# Fitting a nanobody to a ribonuclease P protein

The surface in question is a strand and the helices beside it, mixing serines, aromatic rings, aliphatic side chains and charges. It belongs to the ribonuclease P protein component of a Chitinophagales bacterium.

Target: MSTNPSSHHFTFKKQDRLCRKKLIDELFQKGSSFFIYPFKVQYLKKKLELQAPAQLLISVPAKIFSRAVDRNRIKRLIREAYRLNKPLLYESLKSTNQNLLIAFIYTSKNIEPFELVKSKIILIIKTLTEINAVVRKNNQ

Starting nanobody: DVQLVESGGGLVQPGGSLRLSCAASESIFSFNVMAWYRQGPGEQRELVAVITNRGDTNYADSVKGRFTISRDNAKNMVYLLMSNLRPEDTAVYYCNRPASEPWGQGTQVTVSS

Predicted structure:
Amino acid sequence: MSTNPSSHHFTFKKQDRLCRKKLIDELFQKGSSFFIYPFKVQYLKKKLELQAPAQLLISVPAKIFSRAVDRNRIKRLIREAYRLNKPLLYESLKSTNQNLLIAFIYTSKNIEPFELVKSKIILIIKTLTEINAVVRKNNQ
Amino acid sequence: DVQLVESGGGLVQPGGSLRLSCAASESIFSFNVMAWYRQGPGEQRELVAVITNRGDTNYADSVKGRFTISRDNAKNMVYLLMSNLRPEDTAVYYCNRPASEPWGQGTQVTVSS
Repeated sequence: MSTNPSSHHFTFKKQDRLCRKKLIDELFQKGSSFFIYPFKVQYLKKKLELQAPAQLLISVPAKIFSRAVDRNRIKRLIREAYRLNKPLLYESLKSTNQNLLIAFIYTSKNIEPFELVKSKIILIIKTLTEINAVVRKNNQ
Repeated sequence: DVQLVESGGGLVQPGGSLRLSCAASESIFSFNVMAWYRQGPGEQRELVAVITNRGDTNYADSVKGRFTISRDNAKNMVYLLMSNLRPEDTAVYYCNRPASEPWGQGTQVTVSS
């Protein structure tokens, strides 16, 4: 058994990361998108046999942020906001037996304050959760 | 800034049909999921239908099979074709990006004999 079950809800582990090239390609080829500044959000519903109901890719373009330190700082801000707020999305996906591939693409030219990043990630999660709530039931 | 204008509502008899329209600014429309919501008297606003920028659709169970959401990307328009209308479909209908503010004024749909 886990030593701290509540902390597992707020983690961001390998199972939460979108790393497989084939899935990433499919997300950008077949997925849908929306924009909530400073993010472009790409997403795709897909049946996955994985423990985590969603997998996230975070992209911070090198063309805008040439220094890796800056890109990693932005990625850390995004990851922190996501891991703290993903439980709402995960519960919705589990209850509807759905899986989701997601990319957050950072579009601001600035390292935005954490409170802005957090507020927008919360809005994105709420948006994805609402999209999932309208999803057709599994008609078995 | 979000500009959303809903139209096409009216008074209709049970079993009738209406087509609602939503004009949205290009900055909101071109890359976004669009949705229709409705709010009946004394009720919370509820999500009715969703359409992705690629045209994939999803519906609330209460309207599935009767309502059809569609979009015209060239005109930045979203539509809701409502068929076989029932008195419980009476509401103000709104379009928006999911989980977004502000809302437009909406368009009133009234289904009564």

Numbering is sequential along each chain, and CDR1, CDR2 and CDR3 are the binder's variable loops. All structures and effects on binding are evaluated by computer rather than measured. Each variant is compared with the working design, the best so far.

## The three binder loops

Problem: The starting binder has no reliable placement on the target, so Asn53 in its CDR2 has no known partners. Does binding survive Asn53Arg intact?

Solution: No, it is predicted to weaken. The variant cannot be placed either, so no contact explains the loss.

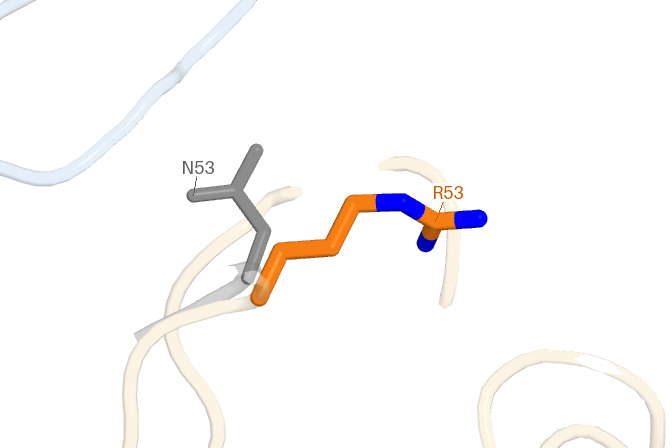
Asn53Arg, with the old binder laid onto the new pose: old side chain gray, new one orange, and target residues blue, though none is near enough here. In every panel, a dashed line is a polar contact in that particular model; the text goes by what most predictions agree on, which may be fewer bonds.

Problem: What's the likely effect of Thr52Leu and Arg54Ser in CDR2 with Ala99Ile in CDR3, all at positions without known contacts?

Solution: Likely a loss in binding. The added hydrophobic bulk brings no settled pose, and no single change can be blamed.

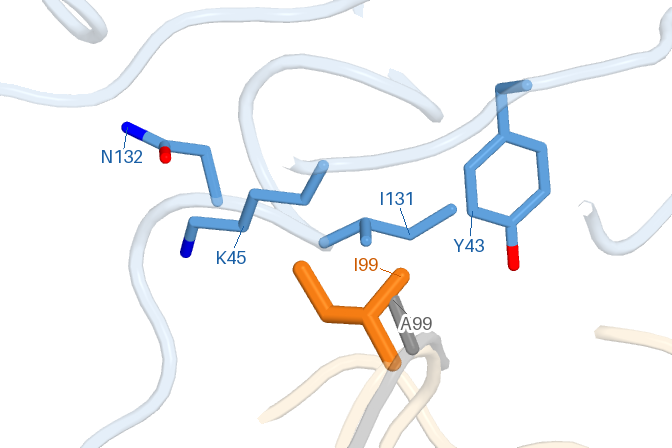
Ala99Ile near target Tyr43, Lys45, Ile131 and Asn132, with the old binder overlaid.

Problem: How do Asn53Leu, Arg54Lys and CDR3's Pro98His rate as changes to the same unplaced binder?

Solution: Harmful, most likely. Placement stays uncertain, leaving the cause open.

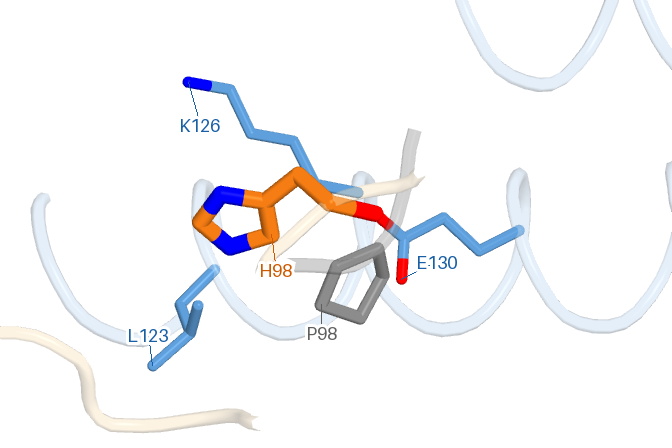
Pro98His near target Leu123, Lys126 and Glu130, with the old binder overlaid.

Problem: Would Phe31Ile and Asn32Phe in CDR1, whose partners are also unknown, be affinity-maturing together with Ala99Gly?

Solution: No, they erode predicted affinity, with no dependable contacts to show why.

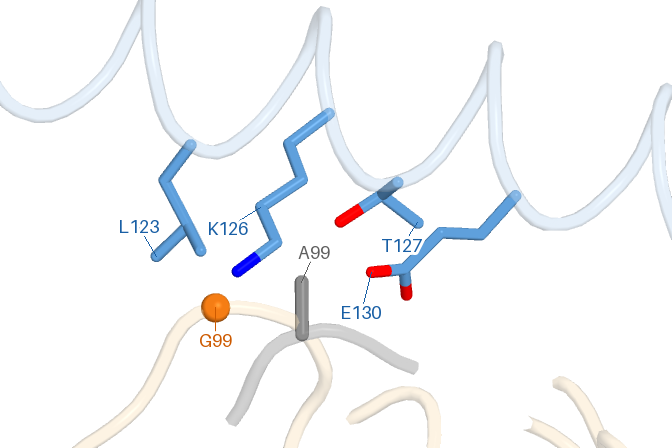
Ala99Gly near target Leu123, Lys126, Thr127 and Glu130.

Problem: How does Asn53Lys, at the still unplaced CDR2, compare with the working design?

Solution: It falls short in predicted affinity and finds no clear pose. Since arginine also loses, positive charge or length may be unwelcome here. The starting sequence remains the working design.

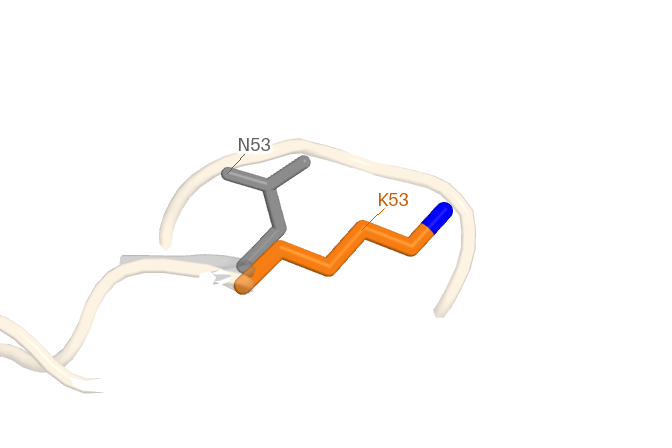
Asn53Lys, with the old binder overlaid and no target residue near enough to draw.

Problem: Does the binder lose or gain affinity with Phe31Gly, Val33Pro and Asn53Asp, which replace three residues lacking established contacts?

Solution: It gains greatly in predicted affinity and becomes the working design. A pose emerges in which binder Asp53 rests against target Ser32 and Ser33, hydrogen-bonding to the latter's backbone and side chain. Binder Pro33 lies against target Phe34 and Ile131, while binder Gly31 skims target Ser33 through Phe35. A carboxylate suits those hydrogen-bond donors, and proline may stiffen CDR1, but the credit belongs to the set.

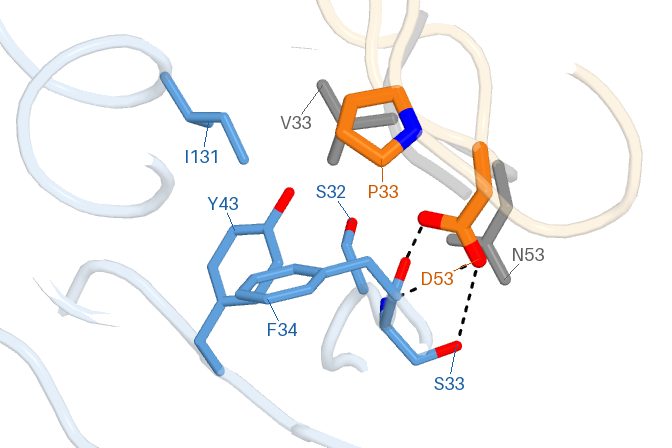
Val33Pro and Asn53Asp with target Ser32, Ser33, Phe34, Tyr43 and Ile131.

Problem: Binder Pro33 meets target Phe34 and Ile131, and binder Asp56 grazes target Ser32. Binder Ala99 sits against target Lys126 and Thr127, its backbone hydrogen-bonded to Glu130. Does binding survive Pro33Lys, Asp56Glu and Ala99Tyr intact?

Solution: No, predicted binding weakens sharply and the pose becomes uncertain. All three replacements are larger, so crowding is plausible.

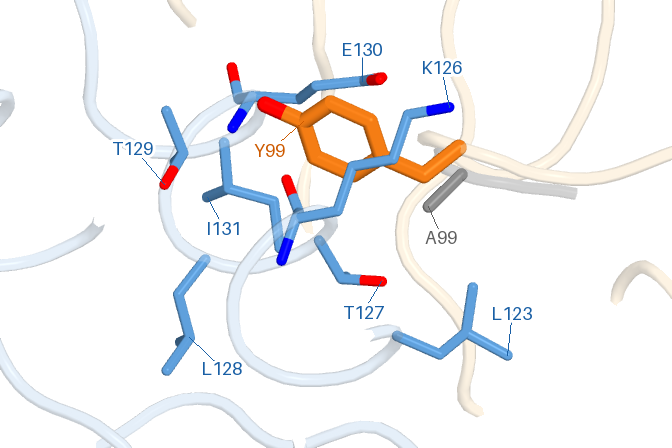
Ala99Tyr laid onto the earlier pose, near target Leu123 and Lys126 through Ile131.

## CDR2 and the start of the target strand

Problem: Binder Thr52 only brushes target Ser32, Tyr43 and Ile131. What's the likely effect of Thr52Ser?

Solution: Likely a gain in binding, and the change is kept. Ser52 hydrogen-bonds to target Ser32, although binder Asp61 loses contact with target Lys137. Removing the methyl group may let the hydroxyl turn toward its partner.

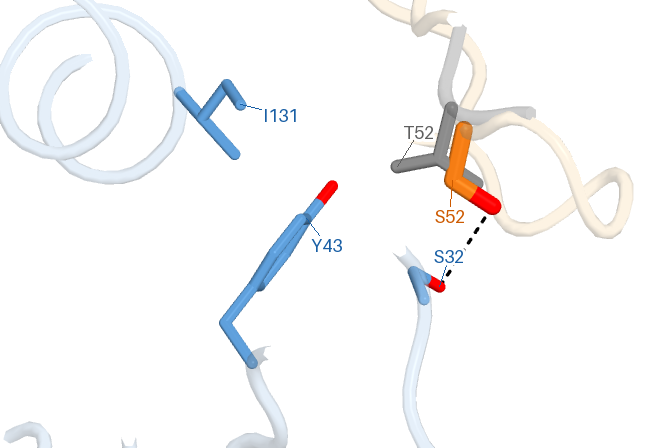
Thr52Ser with target Ser32, Tyr43 and Ile131.

Problem: Binder Asp56 makes only glancing contact with target Ser32. How does Asp56Asn rate?

Solution: Neutral, most likely, so Asp56 stays. Asparagine makes the same faint contact, suggesting that this charge matters little. Elsewhere, binder Pro98 leaves target Glu130.

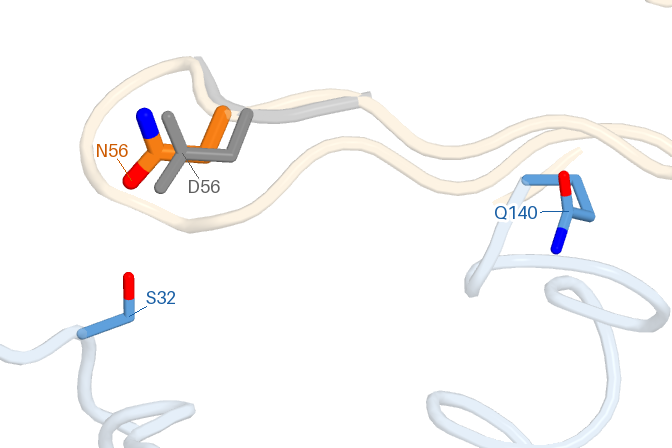
Asp56Asn with target Ser32 and Gln140.

Problem: Binder Arg54 hydrogen-bonds to the target backbone at Lys30 and Gly31 and leans on Lys30 and Ser32. Would Arg54Lys mature affinity?

Solution: No, predicted affinity stays flat, and arginine is retained. Lysine keeps only the packing and backbone bond at target Gly31. Either long, positive side chain can apparently serve the backbone carbonyls at this helix end.

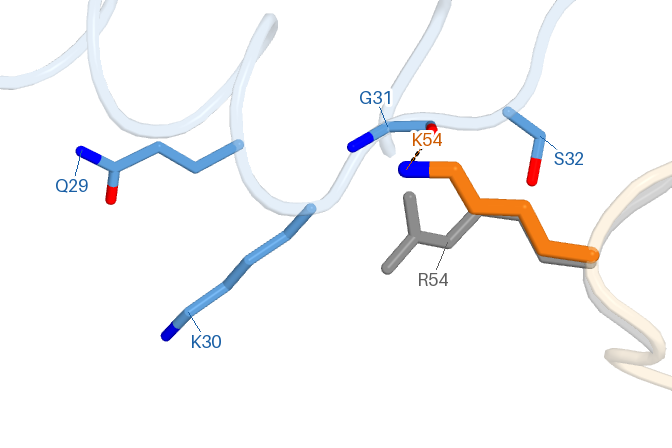
Arg54Lys with target Gln29, Lys30, Gly31 and Ser32.

## The CDR3 rim

Problem: Binder Ser100 has no lasting contact with the target. How does Ser100Gly compare with the working design?

Solution: It outperforms it in predicted affinity and is carried forward. Glycine has no steady partner either, while binder Pro33 loses target Ile131 and binder Pro98 loses target Glu130. Contacts do not explain the gain, though glycine may ease the loop's turn.

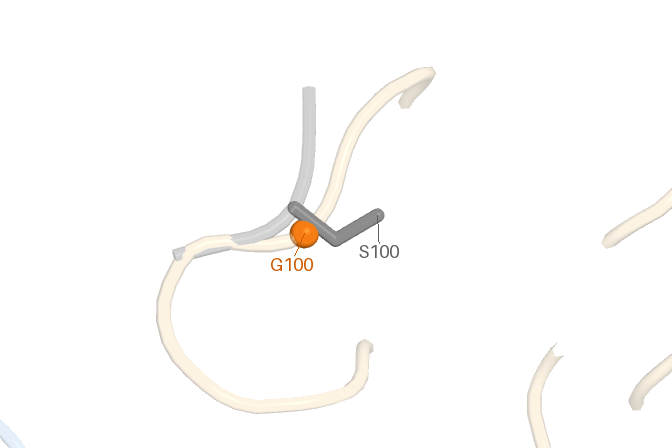
Ser100Gly, with no target residue near enough to draw.

## The loops along the target strand

Problem: Binder Asp53 lies against target Ser32 and Ser33, bonding to the latter's backbone and hydroxyl. Does Asp53Ser lose or gain affinity?

Solution: It loses much of its predicted affinity and is dropped. Serine keeps only the backbone bond, probably because one short hydroxyl cannot replace two carboxylate oxygens.

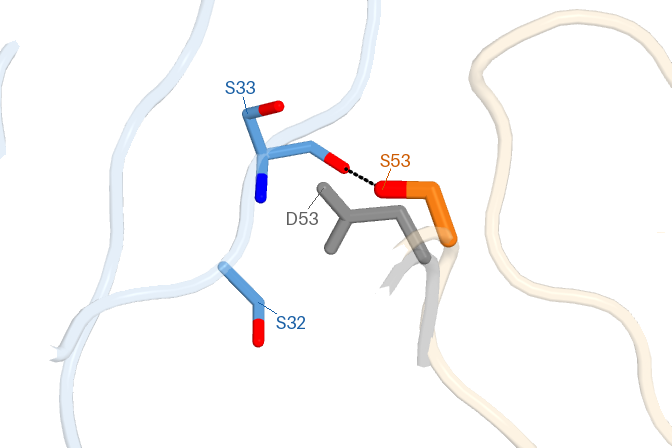
Asp53Ser with target Ser32 and Ser33.

Problem: Binder Asn32 rests on target Phe34 and hydrogen-bonds to the backbone of Phe35. Does binding survive Asn32Ser intact?

Solution: No, it is predicted to weaken severely. Serine holds no steady contact and seems too short to reach the strand. Binder Asp53 and Arg54 also lose their packing against target Ser32 and Lys30, respectively. New contacts from binder Leu47 to target Glu130 and binder Pro98 to target Thr127 do not compensate.

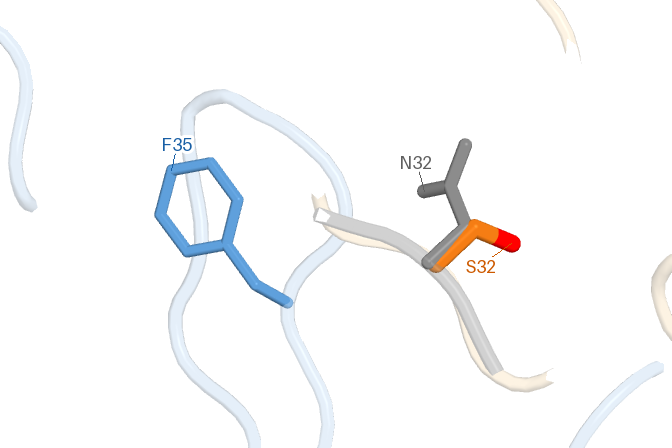
Asn32Ser near target Phe35, with the old binder overlaid.

Problem: Binder Arg54 now bonds to the target backbone at Gln29 and Gly31 and lies along Lys30 and Gly31. What's the likely effect of Arg54Tyr?

Solution: Likely a large loss in binding, with no trustworthy pose. A rigid, neutral ring probably cannot engage the helix end as arginine or lysine can.

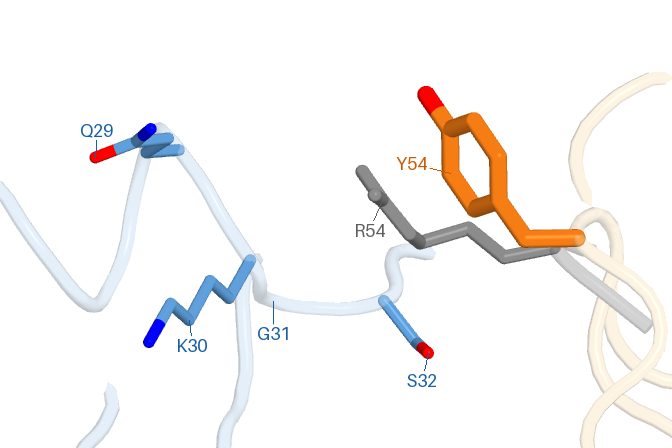
Arg54Tyr laid onto the earlier pose, near target Gln29 through Ser32.

Problem: From CDR3, binder Arg97 hydrogen-bonds to the backbone of target Phe35. How does Arg97Asn rate?

Solution: Very harmful, most likely, and the binder can no longer be placed reliably. Asparagine can donate hydrogen bonds but presumably lacks the reach.

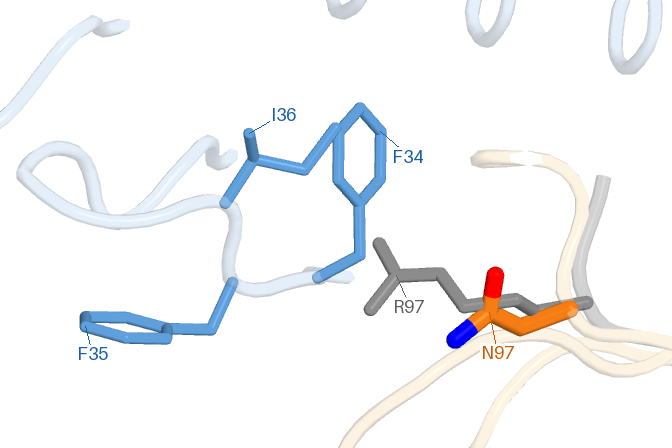
Arg97Asn with target Phe34, Phe35 and Ile36.

Problem: Binder Asn32 and Pro33 both touch target Phe34, with Asn32 also bonding to the target backbone at Phe35. Binder Asn58 meets target Val134. Would Asn32Ser, Pro33Ile and Asn58Tyr mature affinity?

Solution: No, they erode predicted affinity heavily and leave the pose unresolved. Asn32Ser is very damaging alone and could account for this, so the other two cannot be judged.

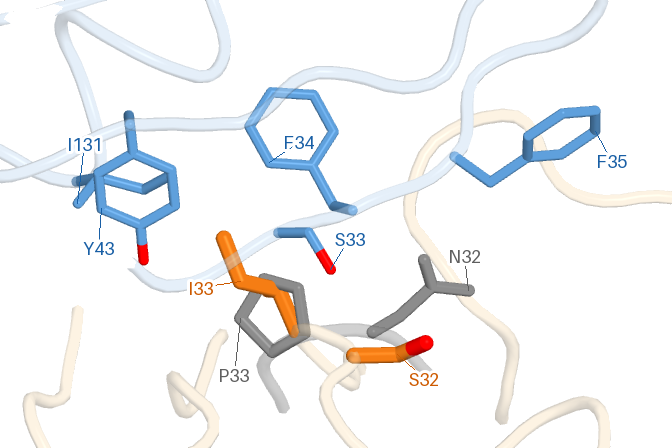
Pro33Ile and Asn32Ser with target Ser33, Phe34, Phe35, Tyr43 and Ile131.

Problem: Binder Ser30 grazes target Phe35, binder Pro33 covers target Phe34, and binder Asp53 touches target Ser32 and bonds to Ser33. How does a variant with Ser30Gly, Pro33Asn and Asp53Phe compare with the working design?

Solution: It falls far short in predicted affinity and has no clear placement. Phenylalanine cannot make aspartate's hydrogen bonds, which is a plausible cause, though the other changes may contribute.

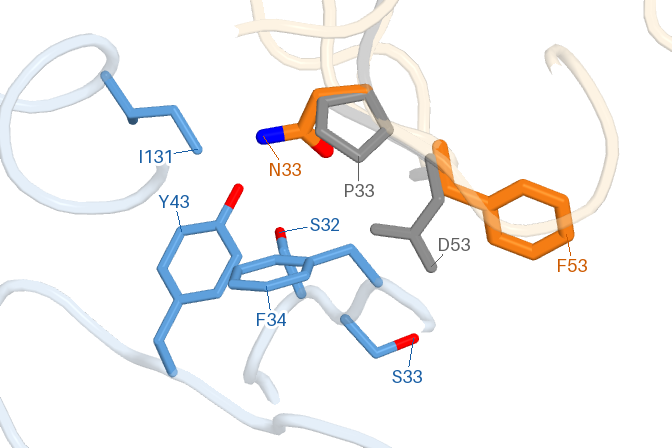
Pro33Asn and Asp53Phe laid onto the earlier pose, near target Ser32, Ser33, Phe34, Tyr43 and Ile131.

## The whole interface

The best design carries Phe31Gly, Val33Pro, Thr52Ser, Asn53Asp and Ser100Gly. It has a confidently modelled interface and is predicted to bind far better than the start.

Final nanobody: DVQLVESGGGLVQPGGSLRLSCAASESIFSGNPMAWYRQGPGEQRELVAVISDRGDTNYADSVKGRFTISRDNAKNMVYLLMSNLRPEDTAVYYCNRPAGEPWGQGTQVTVSS

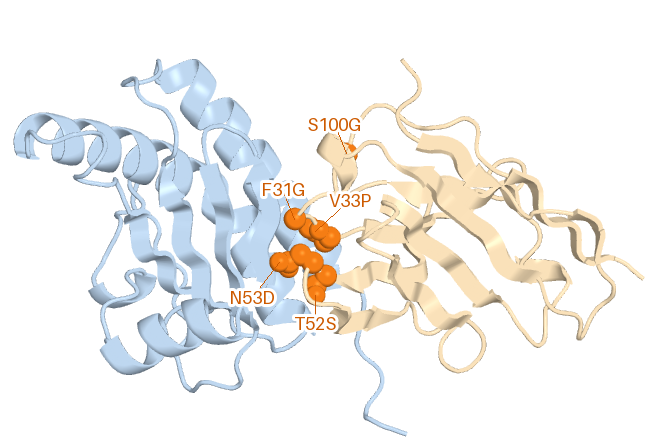
The final complex, with the target pale blue, the binder pale orange and side chains that differ from the start as orange spheres.

The predictions favor a binder that hydrogen-bonds along the target's strand and the helix end before it. That means aspartate at 53 for target Ser33, serine at 52 for target Ser32, and asparagine at 32 and arginine at 97 for the backbone of target Phe35. Position 54 takes arginine or lysine.

Packing surrounds these bonds. Binder Pro33 covers target Phe34, binder Pro98 meets target Ile131, and binder Ala99 sits on target Lys126 and Thr127. Binder Leu47, Val50 and Asn58 gather around target Val134, and binder Tyr37 bonds to target Glu130. None of these binder positions is tested alone, so their needs are less certain. Glycine is favored over serine at 100, while 56 accepts aspartate or asparagine.

The predictions argue against shortening the side chains at 32, 53 or 97, putting a long positive residue at 53, or placing tyrosine at 54. Combined changes also suggest caution about adding bulk at 33 and 99.